# A Minibinder on the Strand Edge and Helix of an Acyl-CoA Thioesterase

The starting design is an 86-residue minibinder that lays one strand and one helix against an acyl-CoA thioesterase from unclassified Ignavibacteriota. The target sequence may represent a single domain of that protein.

Target: MIFNTRKHVKPPDLSPSGALMGGVLMEWIDEEASIFVICQLNNNKVVTKYMSEVEFVSPAFRGDIIEIGCELISLGRTSVTLKCLVRVKGTETVIVTIDKIVFVNMDGNGRSKPHGLTMEMLNERSNQQ

Starting binder: MERLRSIRVYLSGGKYYVEATVEDDDSNELKLEGSSDSAAEAVRELKDKYLSSGRPVIAPLKFFLRSLADFFANNNNLLFITFKFS

Predicted structure:
């Protein structure tokens, strides 16, 4: 699991109940996961098609610093599947888990296209970082 | 206090459907549904049904549904998403 994004939960991010809004958190997760995939595909035309199951485990509050982590699970011909974990930095508190997020590589005309990746290619890029 | 248990959003036959399960204080399940040409509007329909149901409004659920509709308004390529609440 690679944690490339950290977010400081601030007052505008909160619902009136004082917890981080679920939709705001979903946007942050989709952004980090999308960037993770885009960096591998050398293609900005990537769309999120599926998320299942998104489990909200614990709320996040003002002043928390959360970490958003991604891990590659599988590659299809046109698709990339990740799992995600959101946790409070410096604790064992899990905020959200996502079992599978599926991204599809697109040609810019609304059609999916092969991404051309293999696990070997992704492993080699990880070693160069 | 009523608790949101799950939400399922999916595209079928060119239309988005949203289904939510809420558990009341007596452990009875309330099922709410919405549908529309967009996921955002399907969620808003479900929210409106919840607010007009005559039940006491739970602020966390109301605000979650609002923020979820906003998320789908900005992310309109999703075909399927499920949520579970612990």
């Amino acid at each position: 699991m690679i944690f490339n994004t950290r977010k400081h939960v601030k007052p505008p991010d909160l619902s009136p109940s004082g917890a981080l809004m679920g939709g705001v958190l979903m946007e942050w997760i989709d952004e980090e996961a999308s960037i993770f995939v885009i960096c591998q595909l050398n293609n900005n035309k990537v769309v999120t098609k599926y998320m299942s199951e998104v489990e909200f485990v614990s709320p996040a509050f003002r002043g928390d610093i959360i970490e958003i982590g991604c891990e590659l699970i599988s590659l299809g011909r046109t698709s990339v599947t990740l799992k995600c974990l959101v946790r409070v930095k410096g604790t064992e508190t899990v905020i959200v888990t996502i079992d599978k997020i599926v991204f599809v590589n697109m040609d810019g005309n609304g059609r999916s296209k092969p991404h051309g990746l293999t696990m070997e290619m992704l492993n080699e890029r990880s070693n160069q970082q | 206090m009523e608790r949101l248990r799950s939400i399922r959003v999916y595209l079928s036959g060119g239309k988005y459907y949203v289904e939510a399960t809420v558990e009341d204080d007596d452990s009875n399940e309330l099922k709410l549904e919405g549908s529309s040409d967009s996921a955002a509007e399907a969620v808003r329909e479900l929210k409106d049904k919840y607010l007009s149901s005559g039940r006491p409004v739970i602020a966390p659920l109301k605000f979650f549904l609002r923020s979820l509709a906003d998320f789908f308004a900005n992310n309109n390529n999703l075909l399927f998403i499920t949520f579970k609440f612990s």

The binder's fourth strand and the loops flanking it pair backbone to backbone with the target stretch from Lys49 to Phe56. Its second helix lies across target Ser15, Pro16 and the segment from Met21 to Glu27. All structures and effects on binding described here are computed estimates, and none has been tested by experiment.

Each candidate makes one or more swaps in the parent sequence, meaning the best design up to that point. Swapped residues always belong to the binder.

## The helix face and the paired strand

The first candidate changes phenylalanine 63 to glutamate, leucine 68 to valine and phenylalanine 71 to glutamate. Phe63 rests on target Ser15 and Pro16, Leu68 grazes target Gly23, and Phe71 lies against target Met26 and Glu27. Predicted affinity decreases sharply, and no reliable bound arrangement emerges. Trading two rings for carboxylates probably costs nonpolar contact, and Glu71 would bring a like charge near target Glu27.

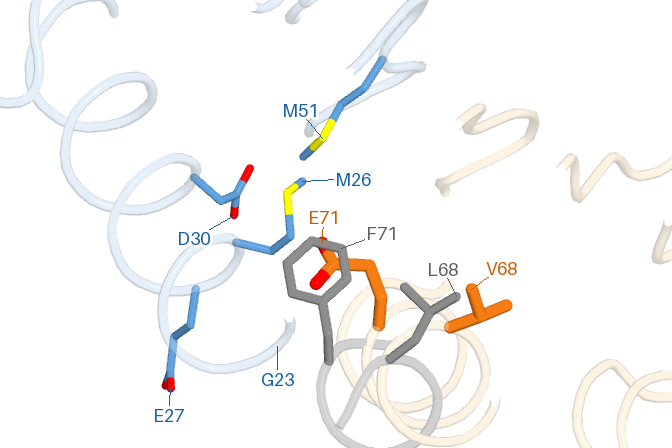
Phenylalanine 71 to glutamate and leucine 68 to valine near target Gly23, Met26 and Glu27, with old side chains in gray, new ones in orange and target residues in blue. Only one of the repeated predictions is pictured each time, with dashes for its possible hydrogen bonds; some don't hold up in repeat predictions, and the text doesn't count them.

The next swaps are phenylalanine 63 to leucine, asparagine 77 to alanine and phenylalanine 85 to methionine. The original residues touch target Ser15 and Pro16, Val47, and Phe56, respectively. The modelled interface deteriorates badly, leaving the binder's placement uncertain. Leucine and methionine are hydrophobic but may be poor substitutes for flat rings, although the three effects cannot be separated.

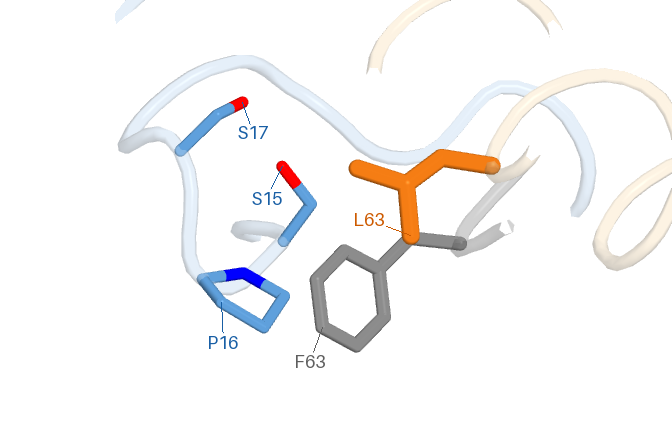
Phenylalanine 63 to leucine beside target Ser15, Pro16 and Ser17.

Another candidate combines leucine 78 to aspartate, phenylalanine 80 to glutamine and phenylalanine 85 to leucine. Leu78 covers target Thr48, Lys49 and Tyr50, Phe80 lies on target Tyr50 and Ser52, and Phe85 meets target Phe56. A large decrease in predicted affinity follows. Asp78 only brushes Lys49, Gln80 makes backbone hydrogen bonds without the ring's packing, and Leu85 has no lasting contact. Strand pairing appears to need the support of the side chains around it.

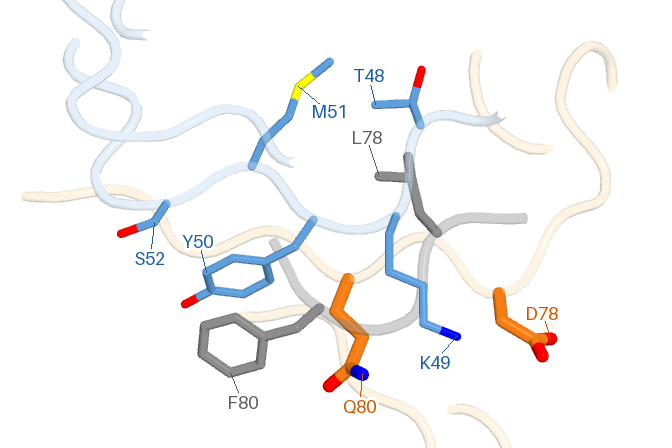
Phenylalanine 80 to glutamine and leucine 78 to aspartate along target Thr48 to Ser52.

Phenylalanine 71 to methionine, leucine 78 to phenylalanine and phenylalanine 80 to tryptophan alter the residues over target Met26 and Glu27 and over the stretch from Thr48 to Ser52. The modelled interface deteriorates. Met71 keeps the old partners, but Phe78 leaves Lys49 and Tyr50 for Met51, and Trp80 holds Tyr50 while losing Ser52. Binder Asn75 also shifts its hydrogen bond from target Glu27 to Asp30. The larger rings may fit the strand less well.

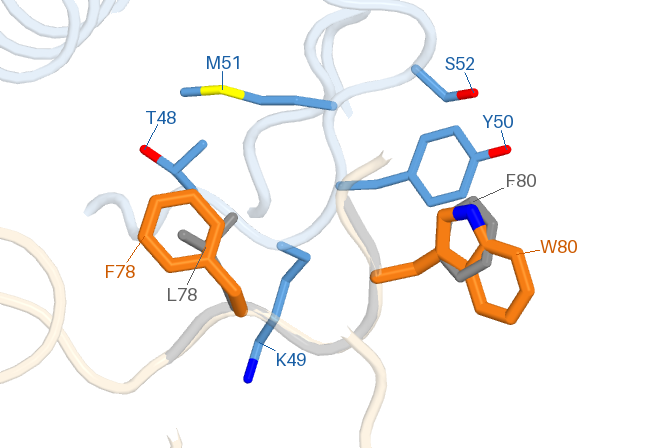
Phenylalanine 80 to tryptophan and leucine 78 to phenylalanine beside target Thr48, Tyr50, Met51 and Ser52.

## The strand near target Glu53 and Phe56

Phenylalanine 85 to tyrosine, made alone, adds a hydroxyl to the ring that meets target Phe56. Predicted affinity decreases steeply, and the model cannot settle on a bound position. One possible reason is that the hydroxyl enters a nonpolar environment with no hydrogen-bonding partner.

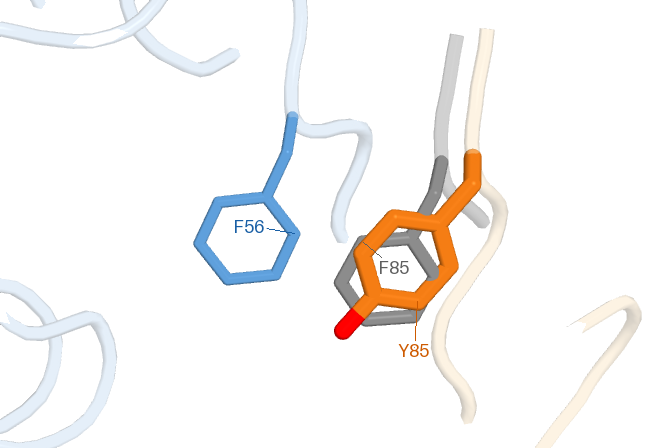
Phenylalanine 85 to tyrosine next to target Phe56.

A further candidate carries serine 38 to threonine, proline 60 to alanine and lysine 84 to arginine. Ser38 and Pro60 have no persistent target contact, while Lys84 lies against target Glu53 and Glu55 and pairs through its backbone with Val54 and Phe56. Predicted affinity increases, and this candidate becomes the parent sequence. Arg84 retains the pairing and forms a salt bridge with Glu53, plausibly helped by its long reach and broad guanidinium group. Thr38 and Ala60 stay clear of the target but could contribute through the binder's fold.

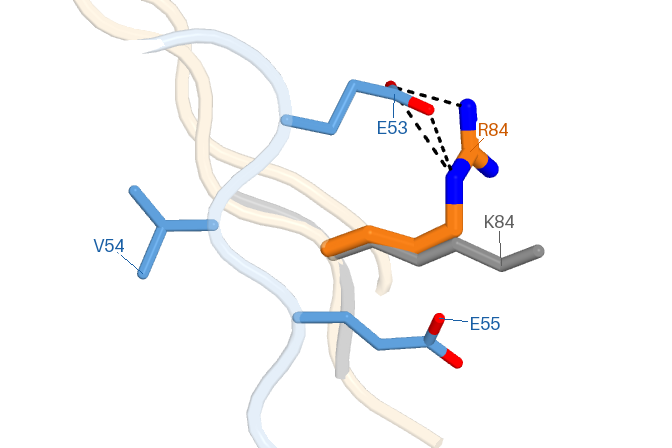
Lysine 84 to arginine beside target Glu53, Val54 and Glu55.

## Where the helix and strand meet the target together

Phenylalanine 71 to tyrosine is next combined with phenylalanine 83 to valine and arginine 84 to methionine. In the parent sequence, Phe71 touches target Gly23, Met26 and Glu27, Phe83 spans target Met26, Val54 and Phe56, and Arg84 bridges to target Glu53. Here predicted affinity decreases. Tyr71 gains a hydrogen bond to Asp30 and contact with Met51, but Val83 falls short of Met26 and Met84 cannot form a salt bridge. The losses on the strand may outweigh the added contacts on the helix.

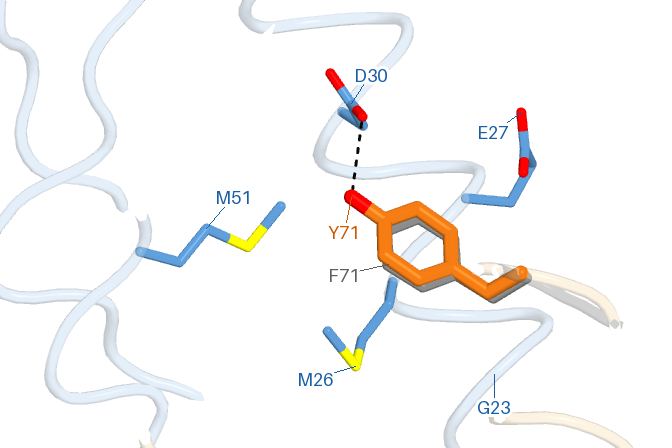
Phenylalanine 71 to tyrosine among target Gly23, Met26, Glu27, Asp30 and Met51.

The following candidate changes phenylalanine 71 to glycine, threonine 82 to isoleucine and phenylalanine 85 to tyrosine. The two rings sit on the target helix and on target Phe56, while Thr82 pairs with target Met51 and Val54 and hydrogen-bonds to Ser52. The modelled interface deteriorates severely, with no dependable docking. Glycine removes a whole packing surface and isoleucine lacks threonine's hydroxyl, though Tyr85 alone might account for the result.

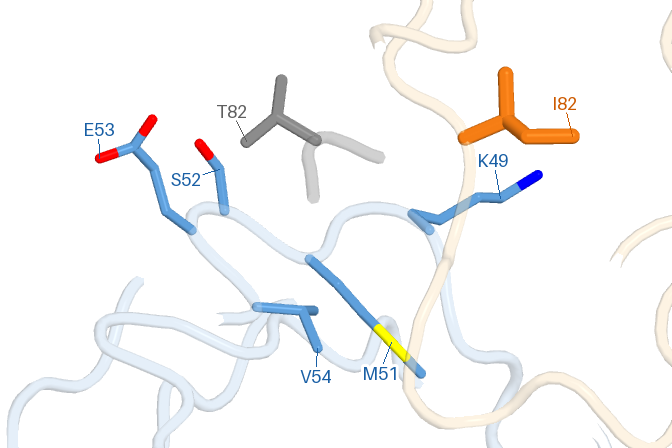
Threonine 82 to isoleucine near target Met51, Ser52 and Val54, with the variant laid onto the earlier design's pose.

Phenylalanine 85 to tyrosine is now tested singly in the current parent sequence, where Phe85 still rests on target Phe56. Predicted affinity decreases greatly. This time a complex is modelled, and Tyr85 keeps its contact with Phe56. Binder Thr82 gains a hydrogen bond to the target Glu53 backbone, while binder Phe71 and Phe80 lose touch with target Gly23 and Ser52. These small shifts do not fully explain the penalty, but a poorly accommodated hydroxyl remains plausible.

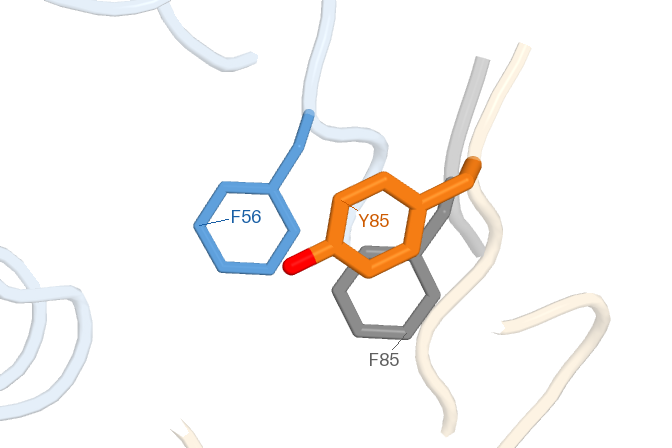
Phenylalanine 85 to tyrosine against target Phe56.

Serine 67 to glutamine lengthens a residue that touches target Met21 and hydrogen-bonds to the backbone of target Gly23. The modelled interface deteriorates markedly. Gln67 still meets Met21 but loses the hydrogen bond, and binder Phe71 no longer contacts Gly23. The helices seem to approach so closely here that a short hydroxyl-bearing side chain fits better than a long amide.

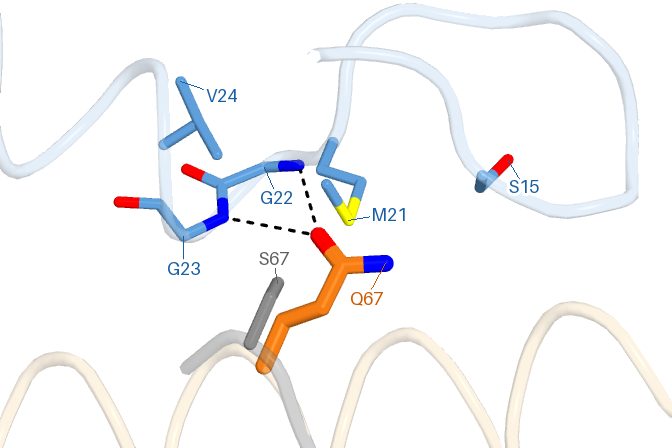
Serine 67 to glutamine beside target Met21, Gly22 and Gly23.

Isoleucine 81 to glutamine replaces a side chain nestled against target Met51 and Val54. The result is a large decrease in predicted affinity and no trustworthy placement of the binder. Both neighbours are nonpolar, so the amide probably gives up water without finding compensating hydrogen bonds.

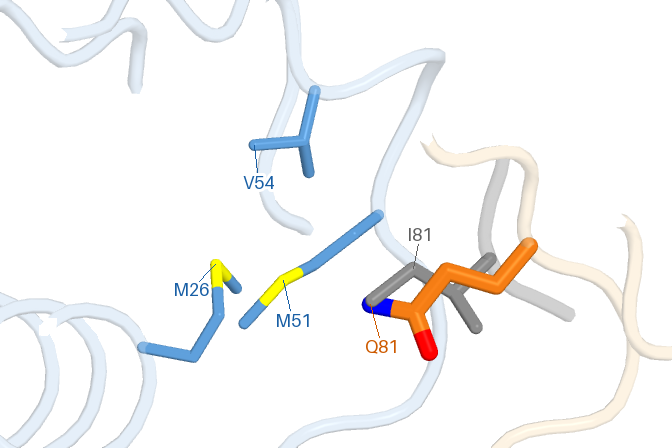
Isoleucine 81 to glutamine near target Met26, Met51 and Val54.

Phenylalanine 71 to tyrosine, on its own, modifies the ring lying over target Gly23, Met26 and Glu27. The modelled interface improves, and Tyr71 passes into the parent sequence. The ring keeps its partners, its hydroxyl hydrogen-bonds to target Asp30, and binder Ser67 gains packing against Gly23. Unlike the hydroxyl at position 85, this one has a clear acceptor, which likely explains the benefit. It also suggests that Val83, Met84 or both caused the earlier decrease seen with Tyr71.

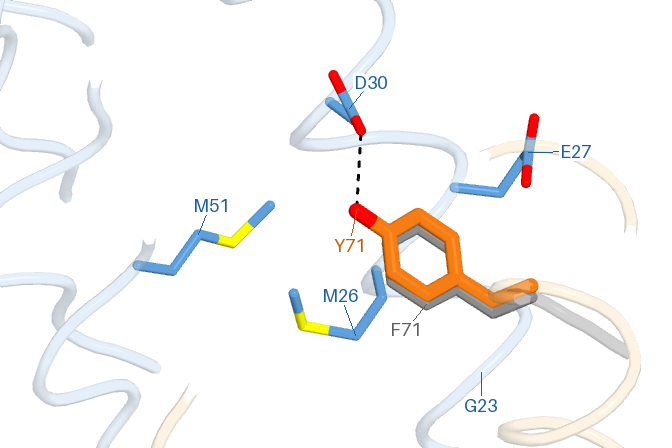
Phenylalanine 71 to tyrosine with target Gly23, Met26, Glu27 and Asp30.

## The two ends of the paired strand

Phenylalanine 85 to alanine removes the ring that contacts target Phe56. Predicted affinity decreases drastically, and no convincing complex forms in the model. A methyl group presumably cannot fill the vacated space. Taken with the tyrosine results, this points to a site that needs nonpolar bulk of a particular shape.

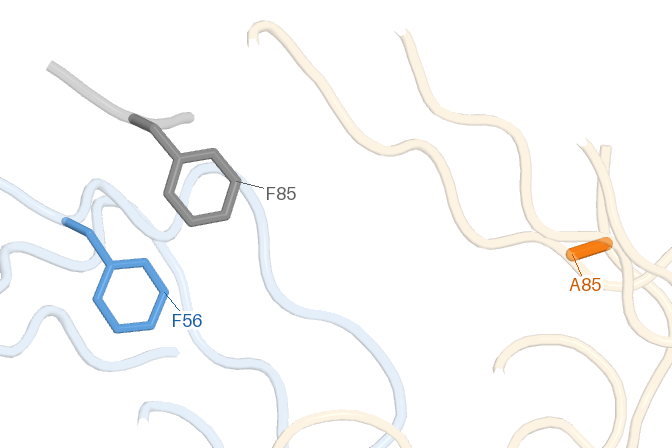
Phenylalanine 85 to alanine near target Phe56, with the variant laid onto the earlier design's pose.

The next candidate makes the swaps phenylalanine 63 to glutamate, leucine 78 to asparagine and phenylalanine 80 to proline. Phe63 touches target Pro16, Leu78 covers target Thr48 to Tyr50, and Phe80 lies on target Tyr50 and Ser52 while pairing with Lys49 and Met51. The modelled interface deteriorates substantially. Glu63 still reaches Pro16 and Asn78 hydrogen-bonds to the Lys49 backbone, but Pro80 hardly meets Met51, and binder Leu79 loses its pairing with Lys49. Proline has no backbone NH to donate, so it probably helps unzip this end of the strand.

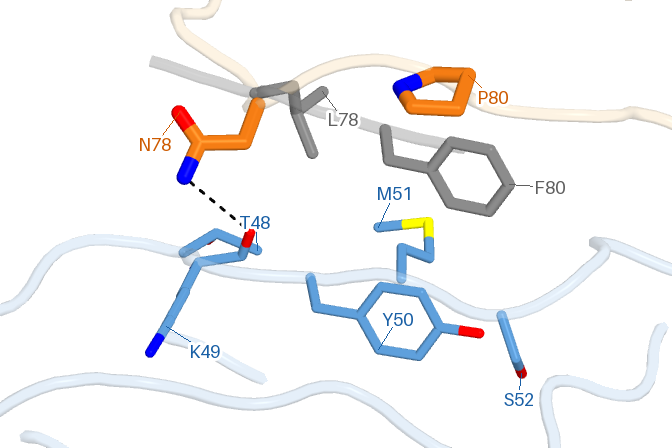
Leucine 78 to asparagine and phenylalanine 80 to proline along target Thr48 to Ser52.

Alanine 20 to leucine, asparagine 75 to leucine and serine 86 to arginine come together. Ala20 makes no regular target contact, Asn75 hydrogen-bonds to target Glu27, and Ser86 hydrogen-bonds to target Glu55 and the Phe56 backbone. Predicted affinity is essentially unchanged, and the parent sequence is kept. Arg86 forms a salt bridge with Glu55 and touches Val57, while Leu20 stays off the interface. Leu75 gives up the Glu27 bond, and binder Leu78 and Leu79 lose some packing, so gains and losses may cancel.

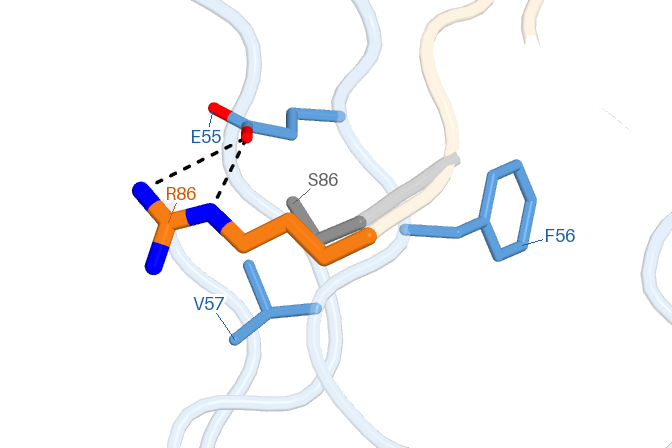
Serine 86 to arginine beside target Glu55, Phe56 and Val57.

## Across the helix, loops and strand

Serine 67 to methionine, tyrosine 71 to valine and asparagine 75 to serine change residues that hydrogen-bond to target Gly23, Asp30 and Glu27, respectively. There is a steep decrease in predicted affinity, and the binding geometry becomes unreliable. Methionine may crowd the close approach to Gly23, as glutamine seems to, while valine offers neither tyrosine's ring nor its hydroxyl.

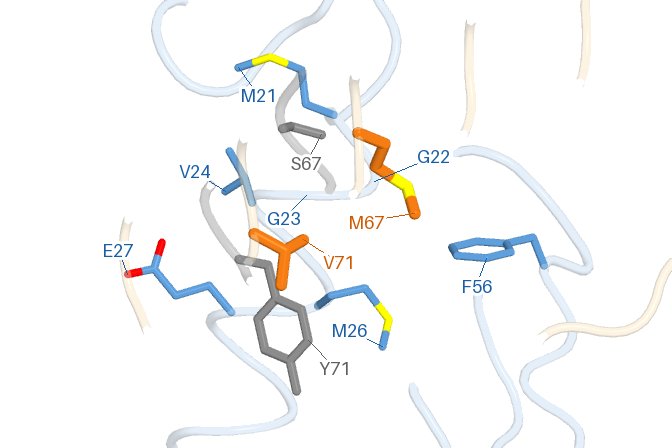
Tyrosine 71 to valine and serine 67 to methionine near target Met21, Gly23, Met26 and Glu27.

Another candidate joins tyrosine 71 to leucine, isoleucine 81 to leucine and arginine 84 to leucine. Tyr71 lies on the target helix and bonds to Asp30, Ile81 contacts target Met51 and Val54, and Arg84 pairs with target Glu53. The modelled interface deteriorates heavily, without a credible bound position. Leucine can supply neither the hydrogen bond nor the salt bridge, which may explain the outcome, and its own effect at position 81 is unknown.

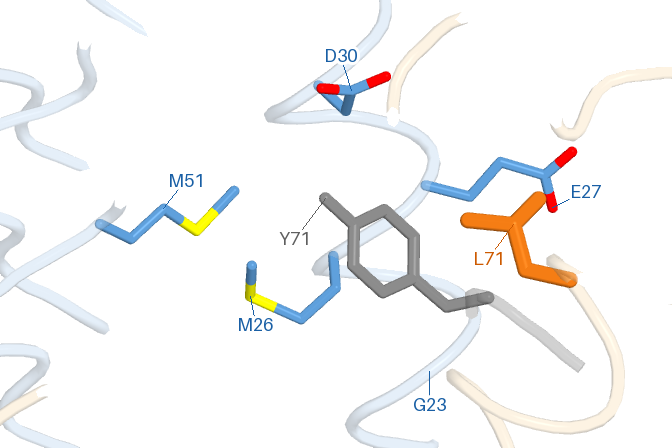
Tyrosine 71 to leucine among target Gly23, Met26, Glu27, Asp30 and Met51.

The swaps that follow are phenylalanine 64 to glutamate, isoleucine 81 to alanine and serine 86 to asparagine. Phe64 rests on target Gly22 and Phe56, Ile81 on target Met51 and Val54, and Ser86 bonds to target Glu55 and Phe56. Predicted affinity increases, and all three enter the parent sequence. Glu64 touches Met21 and hydrogen-bonds to the Gly22 backbone, Ala81 keeps Met51, and Asn86 retains serine's bonds while adding packing on Glu55. Binder Ala59, Phe63 and Leu68 gain contact with target Pro16, Met21 and Gly23, respectively, though binder Phe83 loses target Phe56. Reduced bulk may let the helix settle closer, but no single swap can be credited.

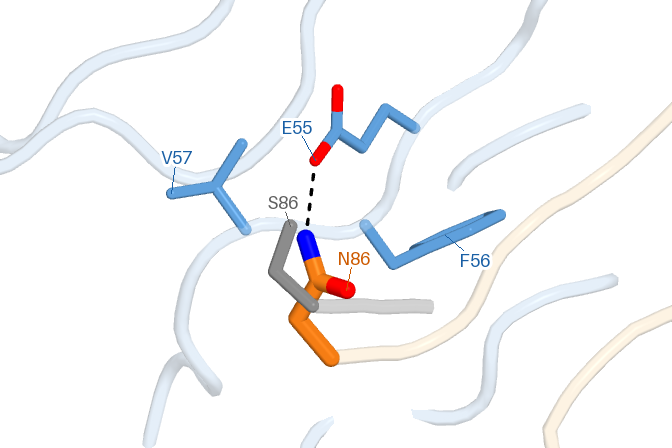
Serine 86 to asparagine beside target Glu55, Phe56 and Val57.

Leucine 68 to asparagine, asparagine 77 to glutamate and asparagine 86 to methionine alter residues that contact target Gly23, Val47, and Glu55 and Phe56, respectively. Predicted affinity decreases sharply, and the model gives no secure placement. The swaps put a polar group at a nonpolar contact, bring a charge next to Val47 and remove a side chain able to hydrogen-bond to Glu55. Any of these could contribute.

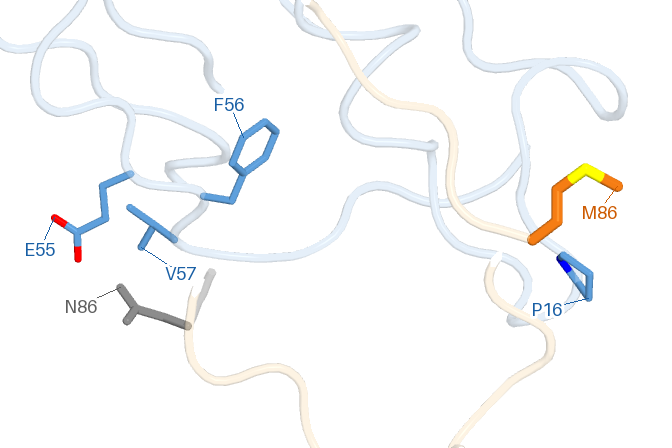
Asparagine 86 to methionine near target Glu55, Phe56 and Val57, with the variant laid onto the earlier design's pose.

## What the target asks of a binder

The best design overall carries Thr38, Ala60, Glu64, Tyr71, Ala81, Arg84 and Asn86. Its interface is modelled with confidence, and its predicted affinity is far above that of the starting design.

Final binder: MERLRSIRVYLSGGKYYVEATVEDDDSNELKLEGSSDTAAEAVRELKDKYLSSGRPVIAALKFELRSLADYFANNNNLLFATFRFN

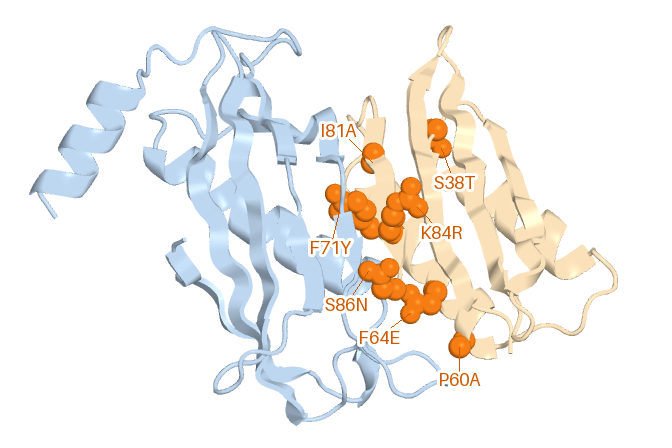
The whole final complex, with the target in pale blue, the binder in pale orange and side chains that differ from the start as orange spheres.

The predictions favor unbroken backbone pairing along target Lys49 to Phe56, supported by nonpolar side chains. Binder Leu78 and Phe80 cover the region around target Tyr50, and binder Phe83 reaches target Met26, Met51 and Val54. Single swaps make the clearest case for phenylalanine at position 85, against target Phe56. Position 81 appears to need a nonpolar residue, which can be as small as alanine in the right company.

On the binder helix, the models prefer a small hydrogen-bonding serine at 67 against target Gly23, and a tyrosine at 71 that covers target Met26 and reaches Asp30. Binder Phe63 on target Pro16 and Glu64 at the target Gly22 backbone complete this face. Along the strand, binder Arg84 and Asn86 complement target Glu53 and Glu55, although the evidence for these residues comes only from combined swaps.

The choices predicted to be most clearly unfavorable are tyrosine or alanine at 85 and glutamine at 67 or 81. Combined swaps also argue against proline in the paired strand, polar or bulkier replacements at 78 and 80, and loss of the ring at 71. Throughout, the predictions favor adding a polar group where the target offers it a partner within reach.